Side-chain swaps in a minibinder against a DjlA domain protein

The target is a co-chaperone DjlA N-terminal domain-containing protein from Rhodospirillales, possibly one domain of it: MLNRIRSLFTAGDDDAEPGEDALQAAAAALMVEAARTDDSISEAERDRILAVARRHFGLSEEEAQDLLSAAVFDTEDVSPYHRYVSVILERCPPGQRLWIIEMLWEVAYADGVLNDLEASLLRRIGGLLHISDVDRGAARKRVLARLGLPDDAGLPV

The starting design is a 70-residue, three-helix minibinder: SFEELFMRYFNKRAKKYLKAKARGNKKKMKRAIKKLKKGIKKYAKSIKDKERAKEVEKILLERVKELMNQ

Co-folded model of the target and the binder:
């Protein structure tokens, strides 16, 4: 039954591409926003998003590249965080939302530091996803450990 | 490179346009063209030299017109 329900959301669309799943697209769009420092995304940040997408969504390299290209070039000029958050709230139970926030932390730490703007964005997204401060902090610590960074990594200088 | 990422996007949408054209699906044809034009504008905006950005946008829009005339 669960696999059949999942198939109904992803099957039957001849135009369906790898990465056209609405949840994957919303998560990728948020990862791009977490990485963005100007009108472009650094090579390190792009590589991090690709690695995160491949690991968390089980995508091939080609599928992850397609997801990233769509996330960068299909996004609106104005960043509608609420639209992407709404997709996640609709598709992800609360436990799986921590998984999304962990992906965002991994991307934000691509260069080993987290600036004030990225920190503010991740706090805002966590609140919109109804993730407690405790759970958000625990998720950050898990990501820092995974990346081999100290617990105080990413605090602004 | 960022240029390579954009060309992947462009080629993917161009393939979708041609596939939709072969199937006679005009709604999907229009959607693909709309996405191509939006992506071109976004890519051109990332180019710091404003004169070069205008020229690149012009060239890419001409490629979209060529695609539509196939």
């Amino acid at each position: 039954m669960l696999n059949r329900i999942r198939s109904l959301f992803t099957a039957g669309d001849d135009d369906a591409e790898p990465g056209e799943d609405a949840l994957q697209a919303a998560a990728a769009a948020l990862m791009v926003e977490a990485a963005r420092t100007d009108d472009s995304i650094s090579e390190a940040e792009r590589d991090r998003i690709l690695a995160v997408a491949r690991r968390h969504f089980g995508l091939s390299e080609e599928e992850a590249q397609d997801l990233l290209s769509a996330a960068v070039f299909d996004t609106e000029d104005v960043s509608p965080y609420h639209r992407y958050v709404s997709v996640i709230l609709e598709r992800c139970p609360p436990g799986q939302r921590l998984w999304i926030i962990e992906m965002l932390w991994e991307v934000a730490y691509a260069d080993g530091v987290l600036n004030d703007l990225e920190a503010s964005l991740l706090r805002r997204i966590g609140g919109l996803l109804h993730i407690s401060d405790v759970d958000r902090g625990a998720a950050r610590k898990r990501v820092l450990a995974r990346l081999g960074l100290p617990d105080d990594a990413g605090l602004p200088v | 490179s960022f240029e390579e990422l954009f060309m992947r996007y462009f080629n993917k949408r161009a393939k979708k346009y041609l596939k939709a054209k072969a199937r006679g699906n005009k709604k999907k044809m229009k959607r693909a063209i709309k996405k191509l034009k939006k992506g071109i504008k976004k890519y051109a905006k990332s180019i710091k030299d404003k004169e070069r950005a205008k020229e690149v946008e012009k060239i890419l829009l001409e490629r979209v017109k060529e695609l539509m005339n196939q």

The site centres on a target helix where nonpolar L68, A70, V72 and F73 lie among acidic E62, D66 and D74. Acidic loops and the target's N-terminal segment lie nearby. The binder lays its first helix along this surface, and its second contributes several lysines. All structures and binding outcomes here are computed, not measured. Each design is made from, and compared with, the best so far, called the working design. Swaps always name binder residues.

The first design is F2Y+F6R+K16Q, all in helix 1. Both phenylalanines rest on target F73, F2 also meets target S40 and V72, and K16 pairs with target E20. The combination is predicted to be very harmful. No reliable pose emerges, so contacts cannot show which swap is responsible.

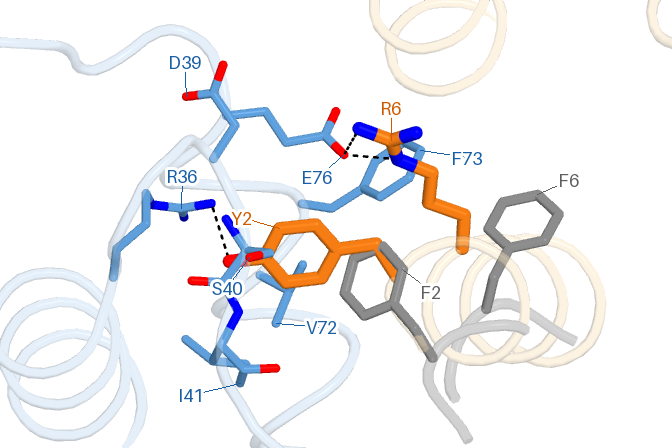
F2Y+F6R near target S40, V72, F73 and E76, with old side chains gray, new ones orange and target residues blue. Dashes in these pictures mark polar contacts in a single prediction; the discussion ignores those that don't recur across predictions.

F6R+K28R replaces the ring against target F73 and a helix 2 lysine paired with target D15. This is a much poorer predicted binder, with no dependable placement. Losing aromatic packing may be costly in this sequence, though neither swap is isolated.

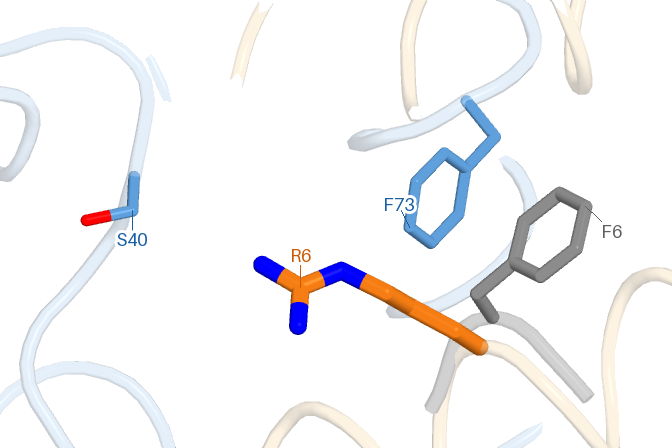
F6R overlaid on the earlier pose, with target S40 and F73.

In F2Y+K35P+G39F, the old residues are F2 on target S40, V72 and F73, K35 paired with target D74, and G39 grazing target F73. The swaps are predicted to be strongly harmful, leaving the pose uncertain. Proline, which lacks a backbone amide hydrogen, may disrupt helix 2.

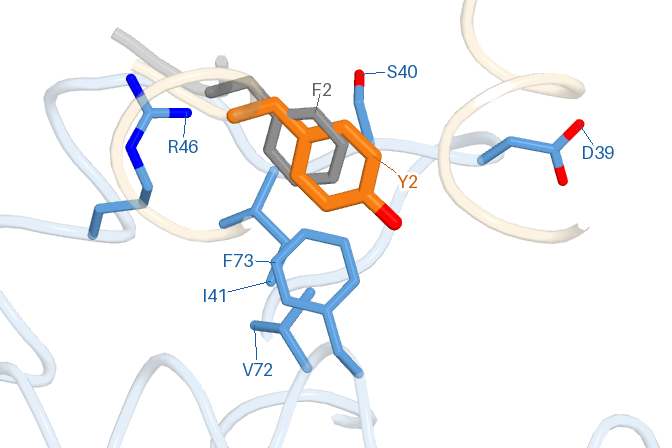
F2Y overlaid on the earlier pose, with target S40, R46, V72 and F73.

L5V+K35R+K45E changes L5, nestled against target L68, S69, V72 and F73, along with the lysine paired with target D74 and another that brushes target D39. Predicted binding is far poorer, and no clear pose results. Valine is shorter than leucine and less suited to helices, which may contribute.

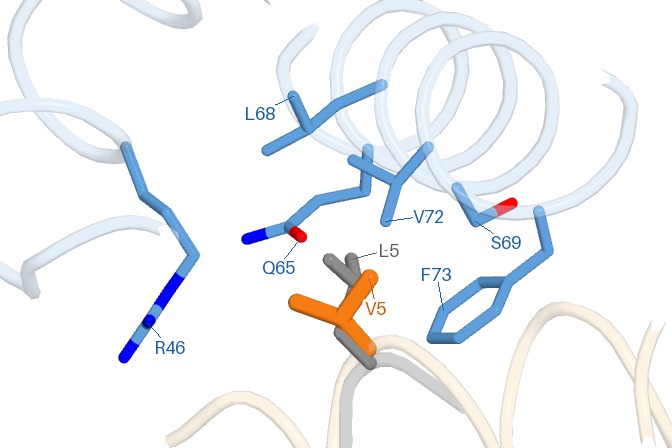
L5V overlaid on the earlier pose, with target L68, S69, V72 and F73.

F2Y+K16Q alters the ring beside target V72 and F73 and the lysine paired with target E20. The pair is predicted to be harmless but brings no gain, so the starting design stays. Y2 adds contact with target R46, while Q16 only grazes target E20 and salt bridges to target D66 and D74 disappear. Since the first design differs only by F6R, that swap accounts for its predicted loss.

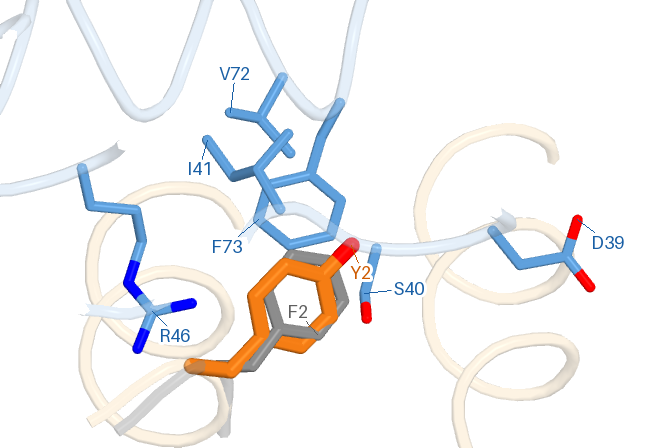
F2Y among target S40, R46, V72 and F73.

K12L+K16Q+K19R replaces three helix 1 lysines: K12 and K16 form salt bridges with target D66 and E20, and K19 skims target D15. The result is a better predicted binder and becomes the working design. L12 still lies against target D66, Q16 meets target E17, and R19 pairs with that same glutamate, although bridges to target D74 and E76 are lost. Arginine's long reach may suit the acidic loop, but the credit belongs to the set.

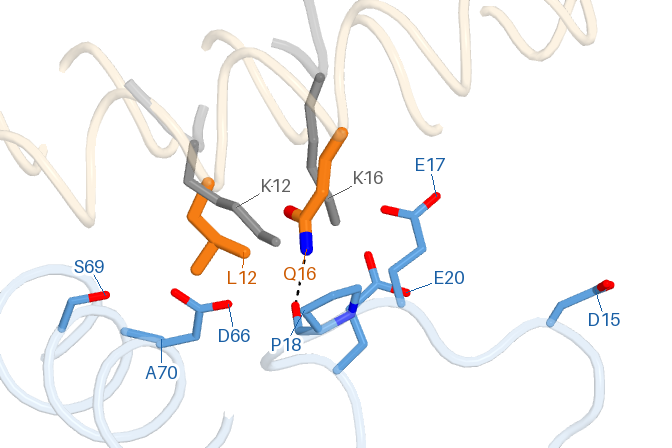
K12L+K16Q with target E17, P18, E20 and D66.

Next comes L12Y+K34R+K35I. L12 contacts target D66, K34 has no lasting partner, and K35 now scarcely reaches target D74. The design is a far poorer predicted binder and cannot be placed reliably. Tyrosine could be too bulky at position 12, though the helix 2 swaps may also matter.

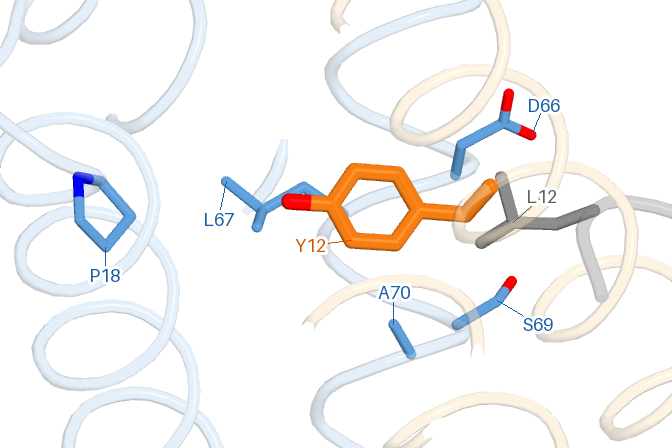
L12Y with target P18, D66, S69 and A70.

F6W+G39Y enlarges two neighbours of target F73, which F6 presses against and G39 only brushes. The pair is predicted to be harmful. Both new rings meet target F73, but binder F2 and K42 lose contacts with target V72, and binder L5 loses target L68. The extra bulk plausibly holds the surrounding surfaces apart.

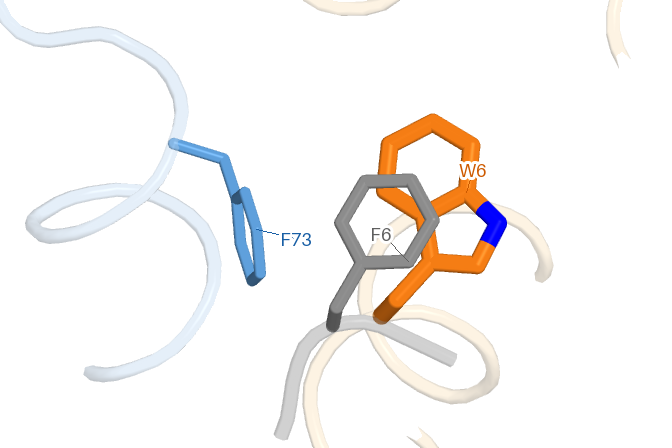
F6W beside target F73.

L5M+Y9F+L12H changes the leucine on target L68, S69, V72 and F73, the tyrosine hydrogen-bonded to target D74, and the leucine on target D66. Together they are predicted to be very harmful. M5 trades target L68 for R46, and H12 stays on target D66. Binder F9 keeps most of its packing but has no hydroxyl for target D74. These central losses probably outweigh new contacts with target E17, E20 and Q65.

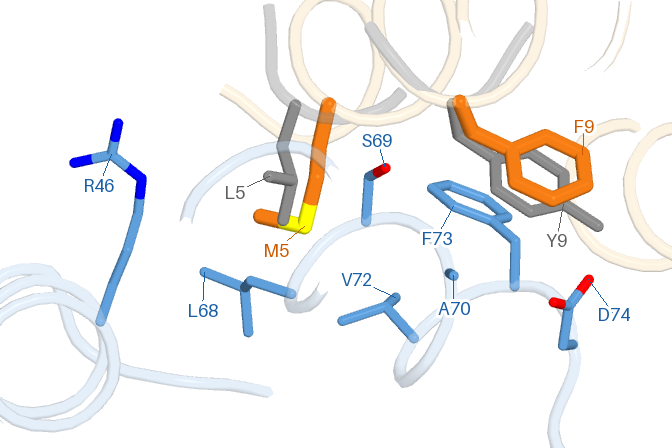
L5M+Y9F with target R46, L68, F73 and D74.

F2Y+F6R replaces the two rings on target F73, of which F2 also touches target V72. Here the pair is predicted to be helpful, and it enters the working design. The pose shifts: both new residues contact target F73, binder R6 pairs with target E76, and binder K35 and K42 bridge to target D74 and D77. Arginine can lie against a ring while reaching a carboxylate, which may explain the gain. Only K12L+K19R separates this sequence from the first design, so the effect depends on the rest of the binder.

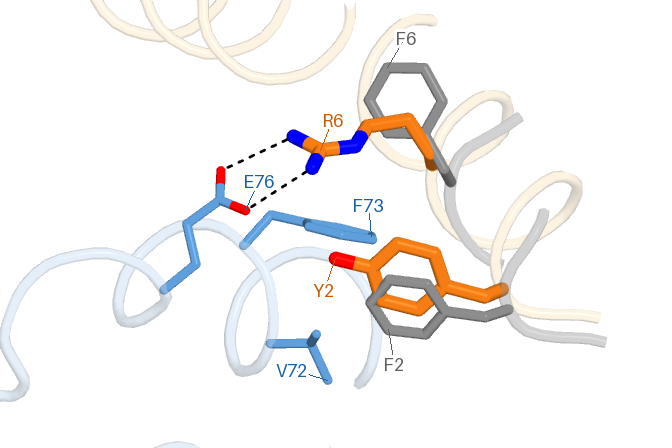
F2Y+F6R with target V72, F73 and E76.

In L5T+R23K, L5 sits against target L68, S69, V72 and F73, while R23 has no regular contact. A much poorer predicted binder results. T5 hydrogen-bonds to target R46 but no longer reaches target L68 or V72, suggesting that a polar contact cannot replace leucine's nonpolar fit.

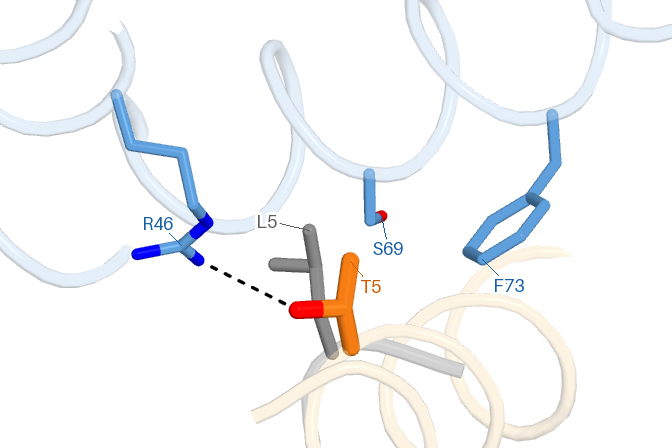
L5T with target R46, S69 and F73, the old binder overlaid on the new pose.

Q16S+K28P+K42L changes a glutamine bonded to the backbone of target P18, a lysine now without a partner, and a lysine touching target E76 and paired with target D77. This better predicted binder becomes the working design. L42 lies against both acidic residues, while S16 and P28 make no persistent contact. Elsewhere, binder F10 gains target L8 and binder R19 regains its bridge to target E17. The benefit may be indirect, and no single swap can claim it.

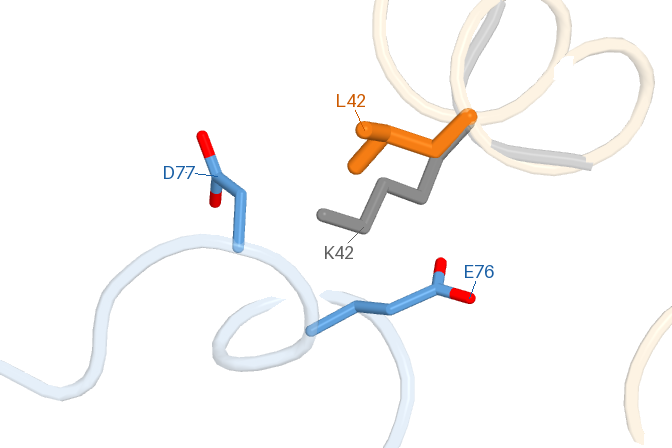
K42L with target E76 and D77, the old binder overlaid on the new pose.

R8T+L18D replaces an arginine that bridges target E62 and D66 and touches target Q65 and S69, plus a leucine without steady target contact. The swaps are predicted to be severely harmful, and no trustworthy pose remains. Threonine lacks the charge and reach for those bridges, and aspartate might also destabilize helix 1.

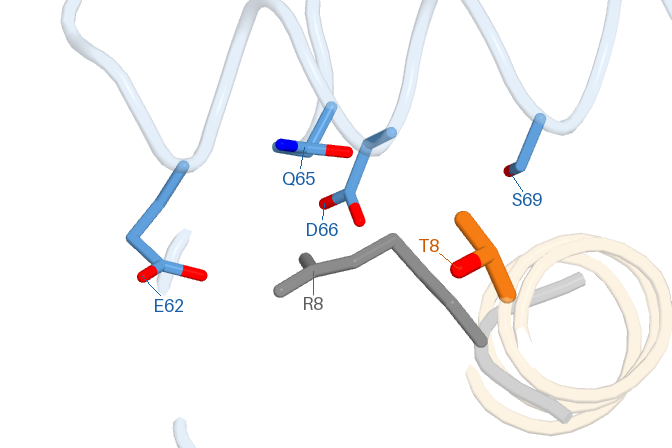
R8T overlaid on the earlier pose, with target E62, Q65, D66 and S69.

M7F+Y9F+V56A alters M7 on target L8, Y9 bonded to target D74, and helix 3's V56 on target I5. The design is a far poorer predicted binder, with its position unresolved. The missing hydroxyl is one possible cause, and disturbed packing against the target's N-terminal segment is another.

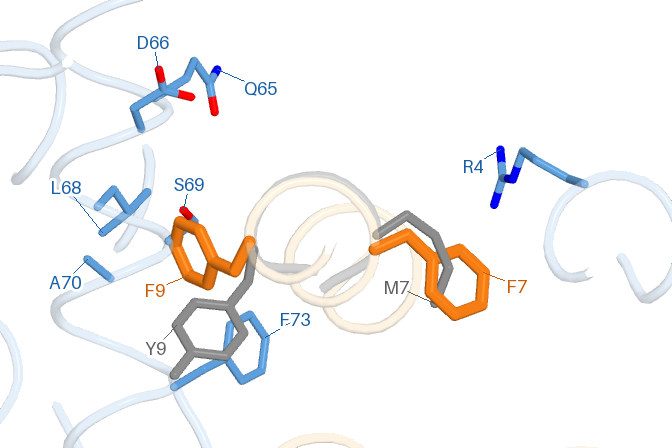
M7F+Y9F overlaid on the earlier pose, with target R4, S69, A70 and F73.

Y9K+N11D+L12K puts charges where Y9 covers target S69, A70, F73 and D74, N11 brushes target L8 and F9, and L12 meets target P18 and D66. The set is predicted to be highly harmful and yields no settled pose. Even beside acidic residues, lysine seems unlikely to replace the tyrosine's broad packing.

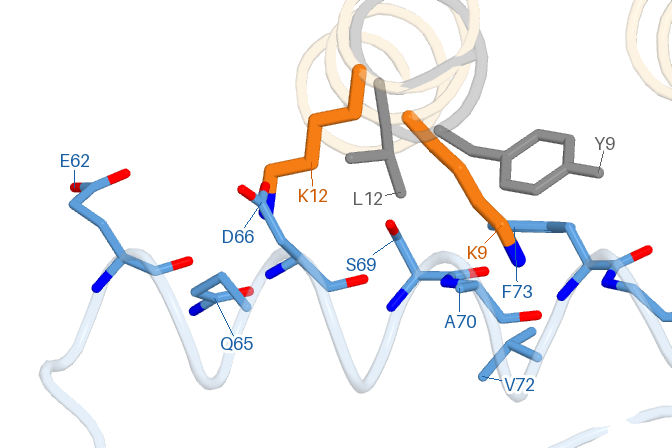
Y9K+L12K overlaid on the earlier pose, with target D66, A70, F73 and D74.

R6H+L36M+R63I spans all three helices. Binder R6 contacts target F73 and E76, L36 and R63 touch target F9, and R63 also bonds to the backbone of target L8. Predicted binding is much poorer. In a shifted pose, H6 keeps target F73 but lacks the salt bridge, M36 and I63 lose steady contact, and binder M7 and F10 leave target L8. Releasing the N-terminal segment probably adds to the cost of the lost bridge.

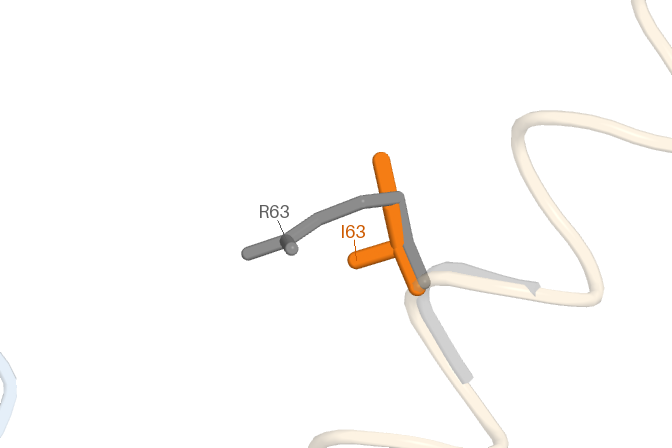
R63I, with the old binder overlaid on the new pose and no target residue close enough to draw.

L5F+Y9F+L36K changes L5 on the patch around target L68 and V72, Y9 at target D74, and L36 on target F9. These swaps are predicted to be very harmful, with no reliable arrangement of the chains. Crowding at position 5, the lost hydroxyl and a charge in a nonpolar contact could each contribute.

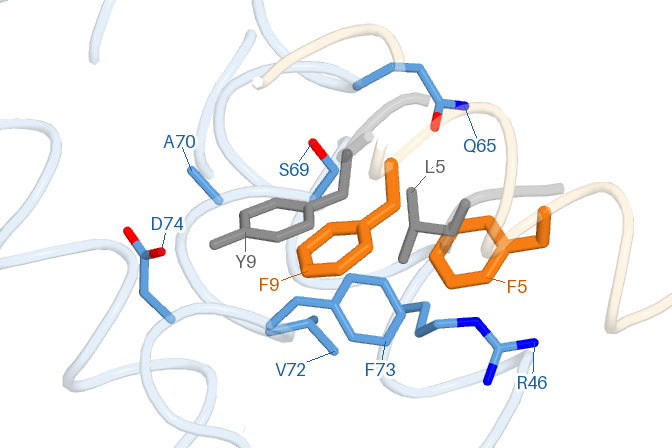
L5F+Y9F overlaid on the earlier pose, with target S69, V72, F73 and D74.

Y9V+K35Y replaces two partners of target D74, one hydrogen-bonded and one salt-bridged. The design is a much poorer predicted binder whose pose is uncertain. Valine offers neither ring nor hydroxyl, and tyrosine carries no positive charge, so both interactions are probably forfeited.

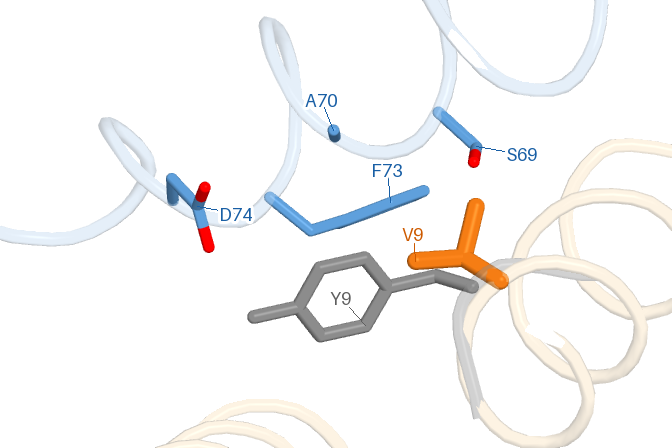
Y9V overlaid on the earlier pose, with target S69, A70, F73 and D74.

R19F+R63L exchanges two arginines for nonpolar residues. R19 bonds to the backbone of target A16 and pairs with target E17, while R63 bonds to the backbone of target L8 and touches target F9. The pair is predicted to be strongly harmful, and no dependable pose is found. Neither new side chain can donate a hydrogen bond, which may leave these target loops unsecured.

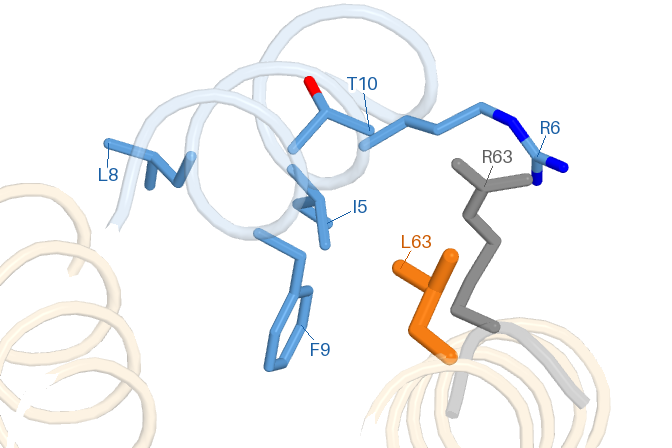
R63L with target I5, L8, F9 and T10.

The best design overall carries F2Y+F6R+K12L+K16S+K19R+K28P+K42L and is a far better predicted binder than the start, with a confidently modelled interface: SYEELRMRYFNLRAKSYLRAKARGNKKPMKRAIKKLKKGIKLYAKSIKDKERAKEVEKILLERVKELMNQ

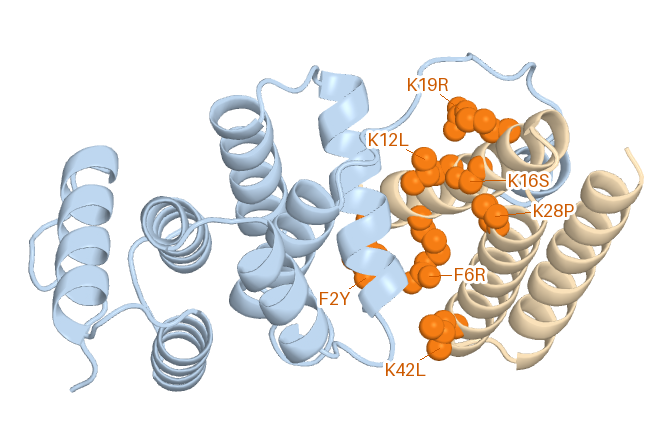
The final complex, with the target pale blue, the binder pale orange and side chains that differ from the start as orange spheres.

The predictions favor an interface carried by helix 1, with leucine at position 5 against target L68, V72 and F73, tyrosine at 9 covering target A70 and F73 and bonding to target D74, and arginine at 8 between target E62 and D66. Every design that changes one of these is a far poorer predicted binder, although each also carries other swaps.

Around that centre, they favor long, positive side chains facing acids: binder R13 and K35 at target D74, and binder R19 at target E17. Tyrosine at 2 with arginine at 6 suits target F73 and E76, but is predicted to help only with K12L+K19R present. Not every salt bridge is needed, since leucine serves at 12 and 42. A second, nonpolar patch sets binder M7, F10, L36 and V56 against target I5, L8 and F9, with binder R63 holding the adjacent backbone.

The predictions argue against reshaping position 5, removing the ring or hydroxyl at 9, enlarging 6 and 39 together around target F73, and making the loop-binding arginines nonpolar. They also favor judging each swap within the sequence that will carry it.